A phenylalanine sits on a strand of our target, a HicB family antitoxin of a type II toxin-antitoxin system from Bilophila wadsworthia. Near it lie a helix, a proline-bearing loop and several acidic side chains. The binder was a nanobody, numbered here sequentially along its chain. Every structure and effect I describe came from computer prediction, and none was measured.

The target's sequence was: MVRYYYAAFIPDEESGFSIFCPDFPEVASQGETVEECIDMAAEAIALSVEEYVKARKPLPEPCRLEEARRRIEKELAELEAPAAGEILYQLISAPIVDLSSGASC

The starting nanobody was: QVQLQESGGGLVQAGGSLRLSCAASGTSRIIIYSGWYRQAPGKERELVAGINLLGGLEYADSVKSRFTISRDNAKNTVYLQMNSLKPEDTAVYYCAAKLMGRIDTAYWGQGTQVTVSS

The two are predicted to dock like this:
């Protein structure tokens, strides 16, 4: 089973991007290119999903683009720290390890 | 270079409360993670509480429900409210931060002593 979550790639002033996922606030990563950021986001989200599954916690419902943008822009505005350029939003595939025994508990 | 300044430590009796503050200065980069760590004599430094850019929280099991991390983005300051303090909480408490674009580097304050007497 695969779910898709938005990741935000916020450009740094020097180079590259910082990566955040509104649906998994604990996720923070970075990459130098968009292609690298997609891979890094997928890895970070997969680790968070694994922790939810291990803890038998329900996964977050994926937010829509408008909500992802709203959350990121709200935090940056509160910091009075605009991004160095256009923030990129990407849907990231997150494979869900099926724990069929968890479905019966 | 980012500078982190802790305050609010001291001596308190068991069951009491303290509020630690960590003010960040000296950088134009966005702080994407702030955390409190502690180190007791003869022990390794351990995570106490952390908060990231999107408000994601983490707490050590030993302090969950007793300690609360929060931040004031306008003041670039992070707080640790410590309630129901125990002698086991005695340690030097360090503020840590990570900056956008420099996520592999943690920056540390000088530490503030918290001593809980019985």
């Amino acid at each position: 089973m695969v779910r898709y979550y938005y990741a935000a790639f916020i450009p740094d002033e020097e180079s590259g991007f910082s990566i955040f996922c509104p649906d998994f606030p604990e996720v923070a990563s970075q990459g130098e290119t968009v292609e690298e950021c997609i891979d890094m986001a997928a890895e970070a989200i997969a680790l968070s999903v694994e922790e939810y599954v291990k803890a038998r916690k329900p996964l977050p419902e994926p937010c829509r683009l408008e909500e992802a943008r709203r959350r990121i822009e709200k935090e940056l505005a509160e910091l009075e720290a605009p991004a160095a350029g256009e923030i990129l939003y990407q849907l990231i595939s997150a494979p869900i390890v099926d724990l069929s025994s968890g479905a019966s508990c | 270079q980012v500078q982190l300044q802790e305050s609010g430590g001291g001596l308190v009796q068991a069951g009491g409360s303290l509020r630690l503050s960590c003010a960040a200065s000296g950088t134009s980069r966005i702080i994407i993670y702030s955390g409190w760590y502690r180190q007791a004599p003869g022990k390794e430094r351990e995570l106490v509480a952390g908060i990231n850019l999107l408000g994601g929280l983490e707490y050590a099991d030993s302090v969950k429900s007793r300690f609360t991390i929060s931040r004031d983005n306008a003041k670039n300051t992070v707080y640790l409210q410590m309630n129901s303090l125990k002698p086991e909480d005695t340690a030097v408490y360090y503020c840590a931060a990570k900056l956008m674009g420099r996520i592999d580097t943690a920056y540390w304050g000088q530490g503030t002593q918290v001593t809980v007497s019985s």

In the starting model, the binder's Ile32 and Leu53 lay against that phenylalanine, Phe20, as did Met100. From the framework, the binder's Arg71 formed a salt bridge with Glu75 on the target's helix. Each replacement was made in the nanobody, on the best design so far.

The first design combined N52S and L54I in CDR2 with D104E in CDR3, and was predicted to impair binding. Asn52 had hydrogen-bonded to the backbone of the target's Pro25, Leu54 had rested on Pro22, Pro25 and Ile72, and Asp104 had bonded to Gln30. These replacements looked conservative, yet the complex could no longer be modelled reliably.

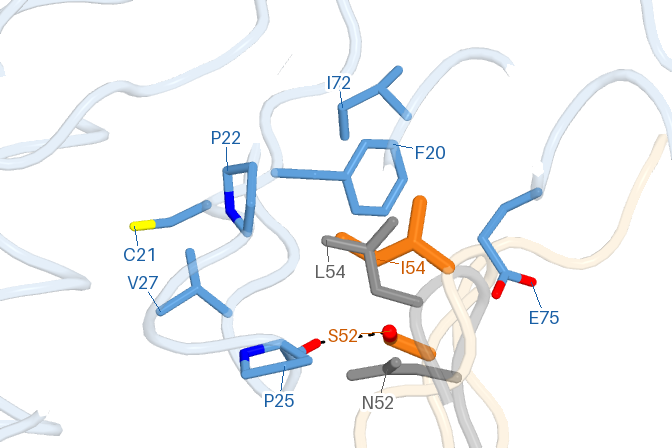
L54I and N52S are shown near the target's Phe20, Pro22, Pro25 and Ile72, with old side chains gray, new ones orange and target residues blue. Only one of the repeated predictions is pictured each time, with dashes for its possible hydrogen bonds; the text goes by what most predictions agree on, which may be fewer bonds.

M100A with I103G, both in CDR3, was also predicted to impair binding. Met100 had covered the target's Ile10, Ser18 and Phe20, while Ile103 had met Ser29 and Gln30. Trimming both removed nonpolar surface, which may explain why no dependable pose emerged.

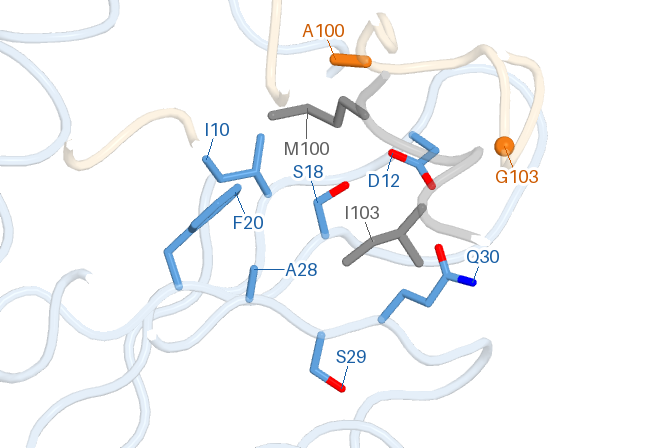
M100A and I103G are shown with the target's Ile10, Ser18, Phe20, Ser29 and Gln30.

For I32P in CDR1 together with D104E, the prediction was impaired binding. Ile32 had touched the target's Phe20, and Asp104 its Gln30. Proline restricts the backbone and glutamate lengthens the acid's reach, but with the pose uncertain, neither could be singled out.

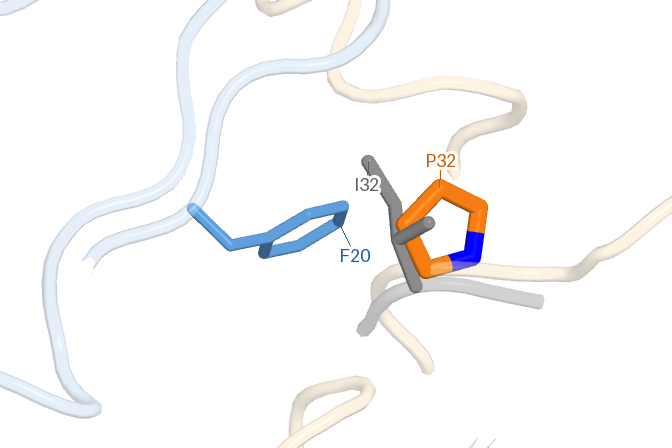
I32P is shown beside the target's Phe20.

Pairing L53F in CDR2 with M100N in CDR3 was predicted to improve binding. Leu53 had reached the target's Phe20 and Glu75, and the larger ring added Ile10, Leu76 and Leu79. Asn100 only grazed the target, and the binder's Gly101 lost its hydrogen bond to Ser18. Better filling of the hydrophobic patch between strand and helix seemed the likely gain, although the replacements were not separated. Both were carried forward.

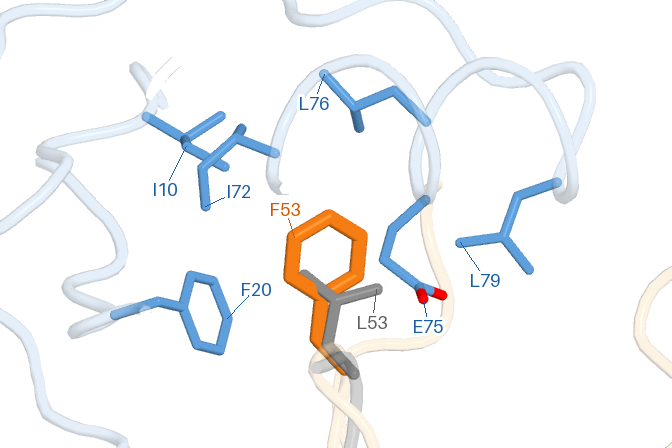
L53F is shown among the target's Ile10, Phe20, Glu75, Leu76 and Leu79.

N52T alone, in CDR2, was predicted to improve binding further. Threonine preserved the hydrogen bond to the target's Pro25 backbone and added contact with Glu26, while the binder's Leu54 settled against Pro22. A hydroxyl with a neighboring methyl group apparently let one residue both bond and pack. This became the best design so far.

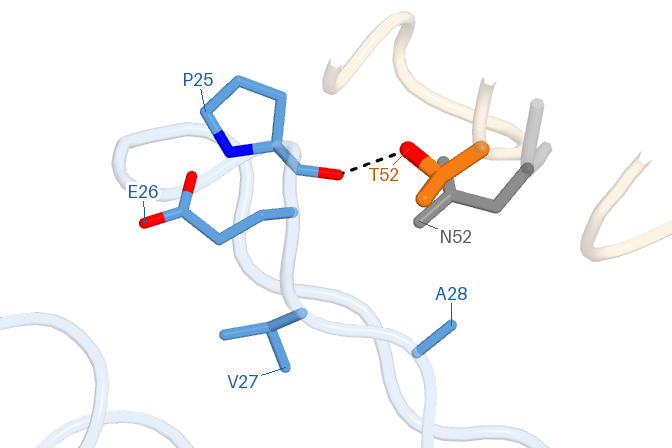
N52T is shown with the target's Pro25, Glu26 and Ala28.

Next, F53T in CDR2 was predicted to impair binding severely. Threonine still touched the target's Phe20 but gave up Glu75, Leu76 and Leu79 on the helix, and the binder's Asn73 lost its hydrogen bond to Glu75. This single replacement suggested that position 53 needed the bulk to span strand and helix.

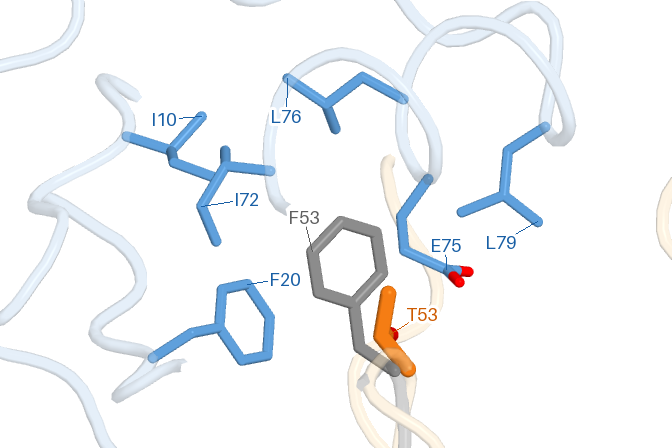
F53T is shown with the target's Phe20, Glu75, Leu76 and Leu79.

A design carrying I32N and S34T in CDR1 and I103G in CDR3 was predicted to improve binding. Asn32 stayed against the target's Phe20 and added a hydrogen bond to Ser18, which isoleucine's side chain could not make. The binder's Ile30 gained Ile10 and Phe20. Position 34 had no steady contact either way, and Gly103 merely brushed Gln30 where isoleucine had packed. All three were kept, with the credit unresolved.

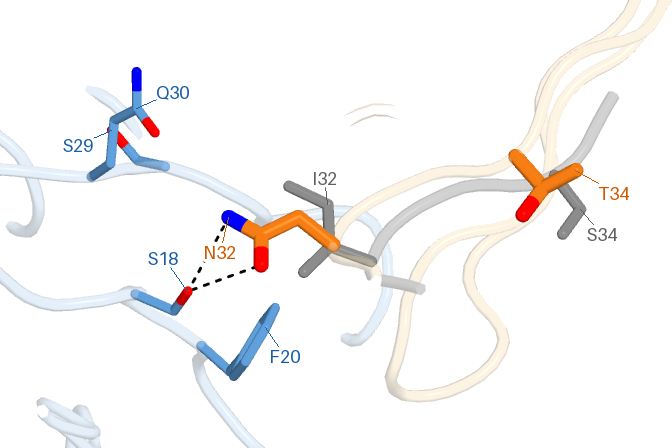
I32N and S34T are shown with the target's Ser18, Phe20, Ser29 and Gln30.

With F53I and G56M, both in CDR2, predicted binding was greatly impaired. Isoleucine replaced the ring that had bridged the target's Phe20 and helix. Gly56 had made a backbone-to-backbone hydrogen bond with Pro25, an approach that a long side chain might disturb. The model offered no trustworthy arrangement in which to check this.

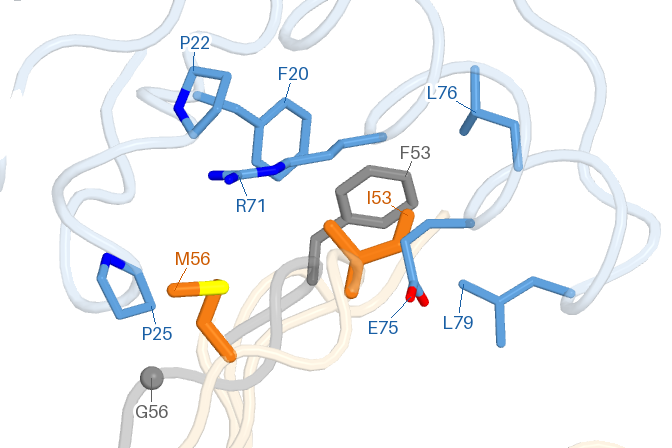
F53I and G56M are shown near the target's Phe20, Pro25, Glu75 and Leu79.

R29D, L54E and R102A, one in each CDR, were together predicted to impair binding sharply. Arg29 had formed a salt bridge with the target's Asp12, Leu54 had nestled among Phe20, Pro22, Pro25, Ile72 and Glu75, and Arg102 had barely reached Ser15 and Glu32. No reliable pose remained. Plausibly, adding negative charge suited neither the acidic surface nor the largely hydrophobic niche.

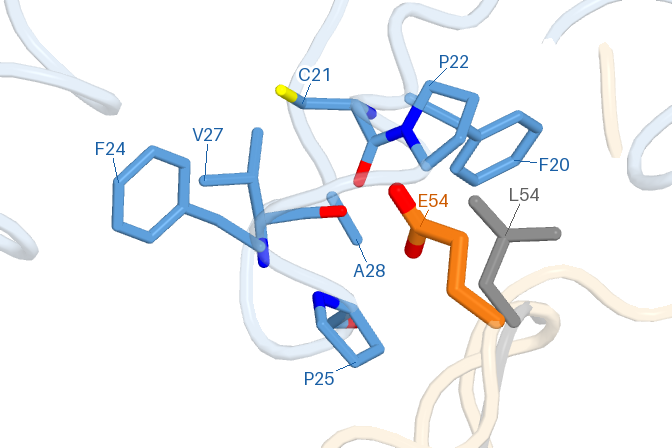
L54E, laid onto the earlier design's pose, is shown with the target's Phe20, Pro22 and Pro25.

L54Y in CDR2 with G101T in CDR3 brought a large predicted impairment. Tyrosine was bulkier than the leucine beside the target's prolines, and threonine added a branched side chain where glycine had skimmed Gln30 and Glu32. Crowding was possible at either place, but the new contacts were too uncertain to read.

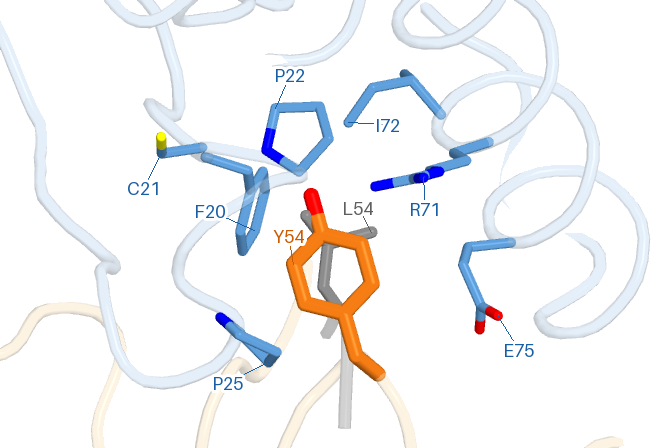
L54Y is shown among the target's Phe20, Pro22, Pro25, Ile72 and Glu75.

S28T in CDR1 was predicted to leave binding essentially unchanged. Both side chains only glanced off the target's Glu13 and Ala81, with threonine also brushing Pro82. An extra methyl at the rim evidently mattered little, and serine stayed.

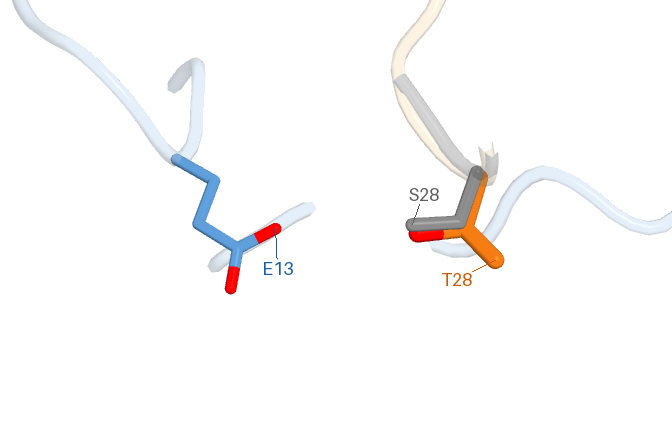
S28T is shown beside the target's Glu13.

At the neighboring CDR1 position, R29I was predicted to impair binding. The salt bridge to the target's Asp12 vanished, and isoleucine found no steady partner. The binder's Ile30 also lost Ile10, and Gly56 lost its bond to Pro25. I inferred that a long, positive side chain helped seat the nanobody against this acidic edge.

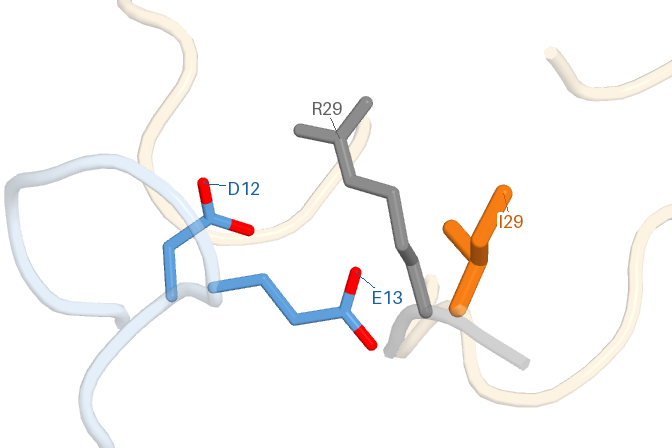
R29I is shown with the target's Asp12 and Glu13.

Combining L54I in CDR2 and N100R in CDR3 gave a prediction of impaired binding. Isoleucine, branching closer to the backbone, lost the target's Pro22 and Ile72. Arg100 formed a salt bridge with Glu32 but left Ser18, which asparagine had touched. The new charge pair did not suffice to carry the design.

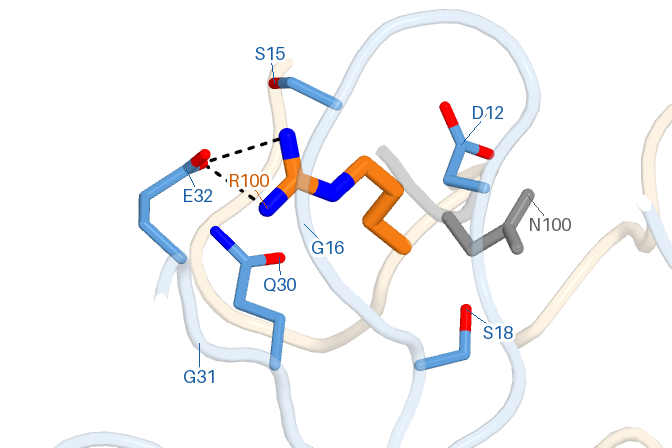
N100R is shown with the target's Asp12, Ser18, Gln30 and Glu32.

N32V, F53L and G101A, spread across the CDRs, were predicted to impair binding markedly. Val32 retained the target's Phe20 but could not hydrogen-bond to Ser18. Leu53 kept Phe20 and lost the helix, while Ala101, like glycine, made only faint contact. The binder's Ile30 also slipped off Ile10 and Phe20, so several losses may have contributed.

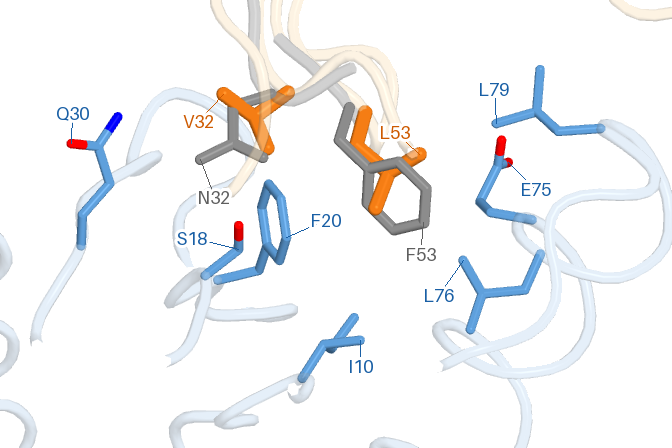
F53L and N32V are shown with the target's Ser18, Phe20, Leu76 and Leu79.

Another design joined I30A in CDR1, G56E in CDR2 and R102K in CDR3, and its predicted binding was heavily impaired. Alanine was probably too short to cover the target's Ile10, Phe20 and Leu76 as Ile30 had. Glutamate put charge where glycine had bonded to Pro25, whereas lysine preserved the charge of a marginal contact. The nanobody could not be placed with confidence.

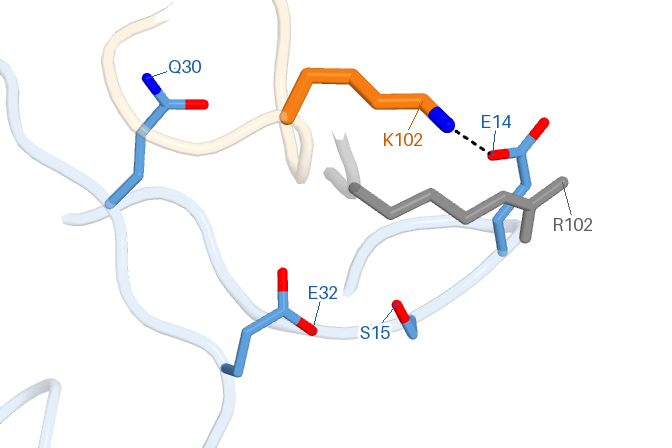
R102K is shown near the target's Glu14, Ser15, Gln30 and Glu32.

E58N in CDR2 plus D104N in CDR3 was predicted to improve binding. Neither position touched the target steadily just before or after the change, so their own contacts did not explain it. Elsewhere, the binder's Asn100 gained hydrogen bonds to the backbone of Ser15 and Phe17, and Gly101 gained one to Gln30. Removing negative charge may have eased the approach to an acidic target. Both were retained.

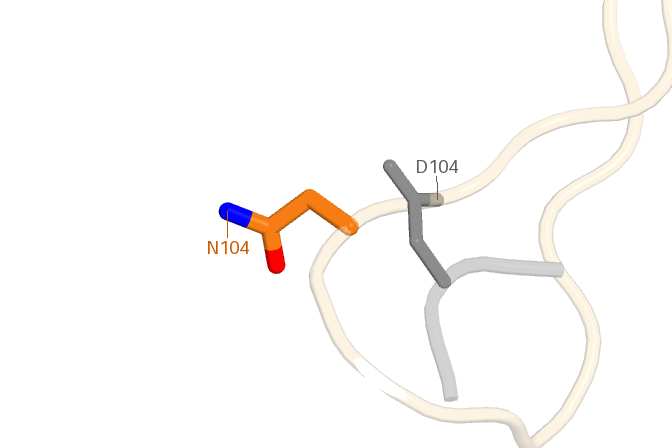
D104N is shown with the old binder laid onto the new pose and no target residue close enough to draw.

N32M in CDR1 with L54Y in CDR2 was predicted to impair binding substantially. Met32 spread onto the target's Ala28, Ser29 and Gln30 but lost the hydrogen bond to Ser18. Tyr54 bonded to the Ile72 backbone but left Phe20, and the binder's Arg29 lost its salt bridges to Asp12 and Glu14. The larger side chains may have shifted the whole nanobody.

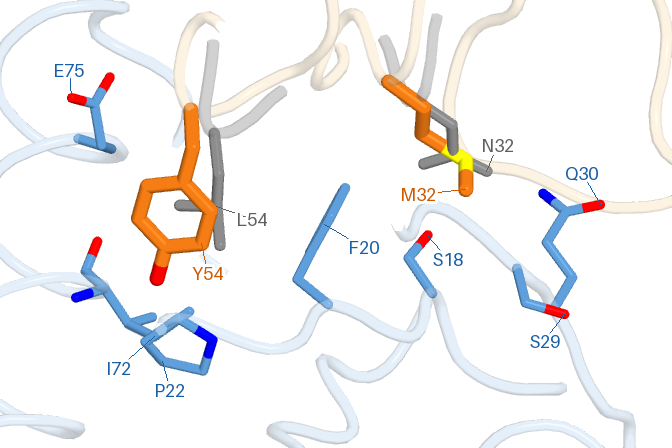
L54Y and N32M are shown with the target's Ser18, Phe20, Pro22, Gln30 and Ile72.

The best design overall therefore carried I32N, S34T, N52T, L53F, E58N, M100N, I103G and D104N. It was predicted to bind far better than the start, with a confidently modelled interface.

Its sequence was: QVQLQESGGGLVQAGGSLRLSCAASGTSRIINYTGWYRQAPGKERELVAGITFLGGLNYADSVKSRFTISRDNAKNTVYLQMNSLKPEDTAVYYCAAKLNGRGNTAYWGQGTQVTVSS

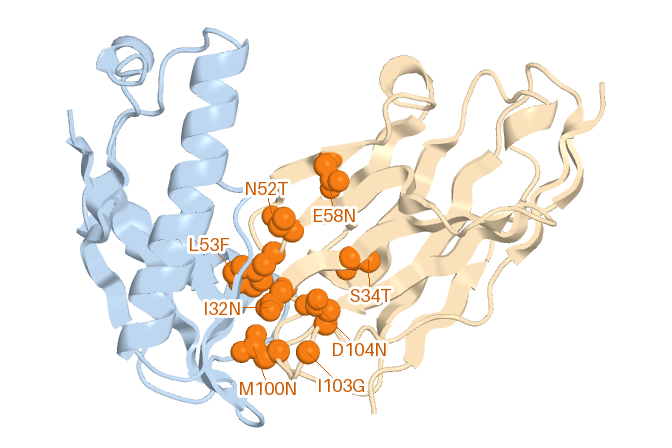
The final complex is shown with the target pale blue, the binder pale orange and side chains differing from the start as orange spheres.

So what did this target want? The predictions favored hydrophobic cover around its Phe20: the binder's Phe53 reaching to Leu76 and Leu79, Ile30 over Ile10, and Leu54 beside Pro22 and Pro25. Around that core they favored compact hydrogen-bonding residues, with Thr52 and Gly56 at the target's Pro25 backbone and Asn32 and Asn100 at Ser18. Arg29 met the target's Asp12 and Glu14, while the framework's Arg71 and Asn73, never varied, held the helix's glutamates.

The predictions argued against shrinking position 53 or losing the positive charge at 29, both tested by single replacements. More tentatively, from combined replacements, they disfavored exchanging Leu54, trimming Ile30, adding side chains at Gly56 or Gly101, and bringing more negative charge to this acidic surface.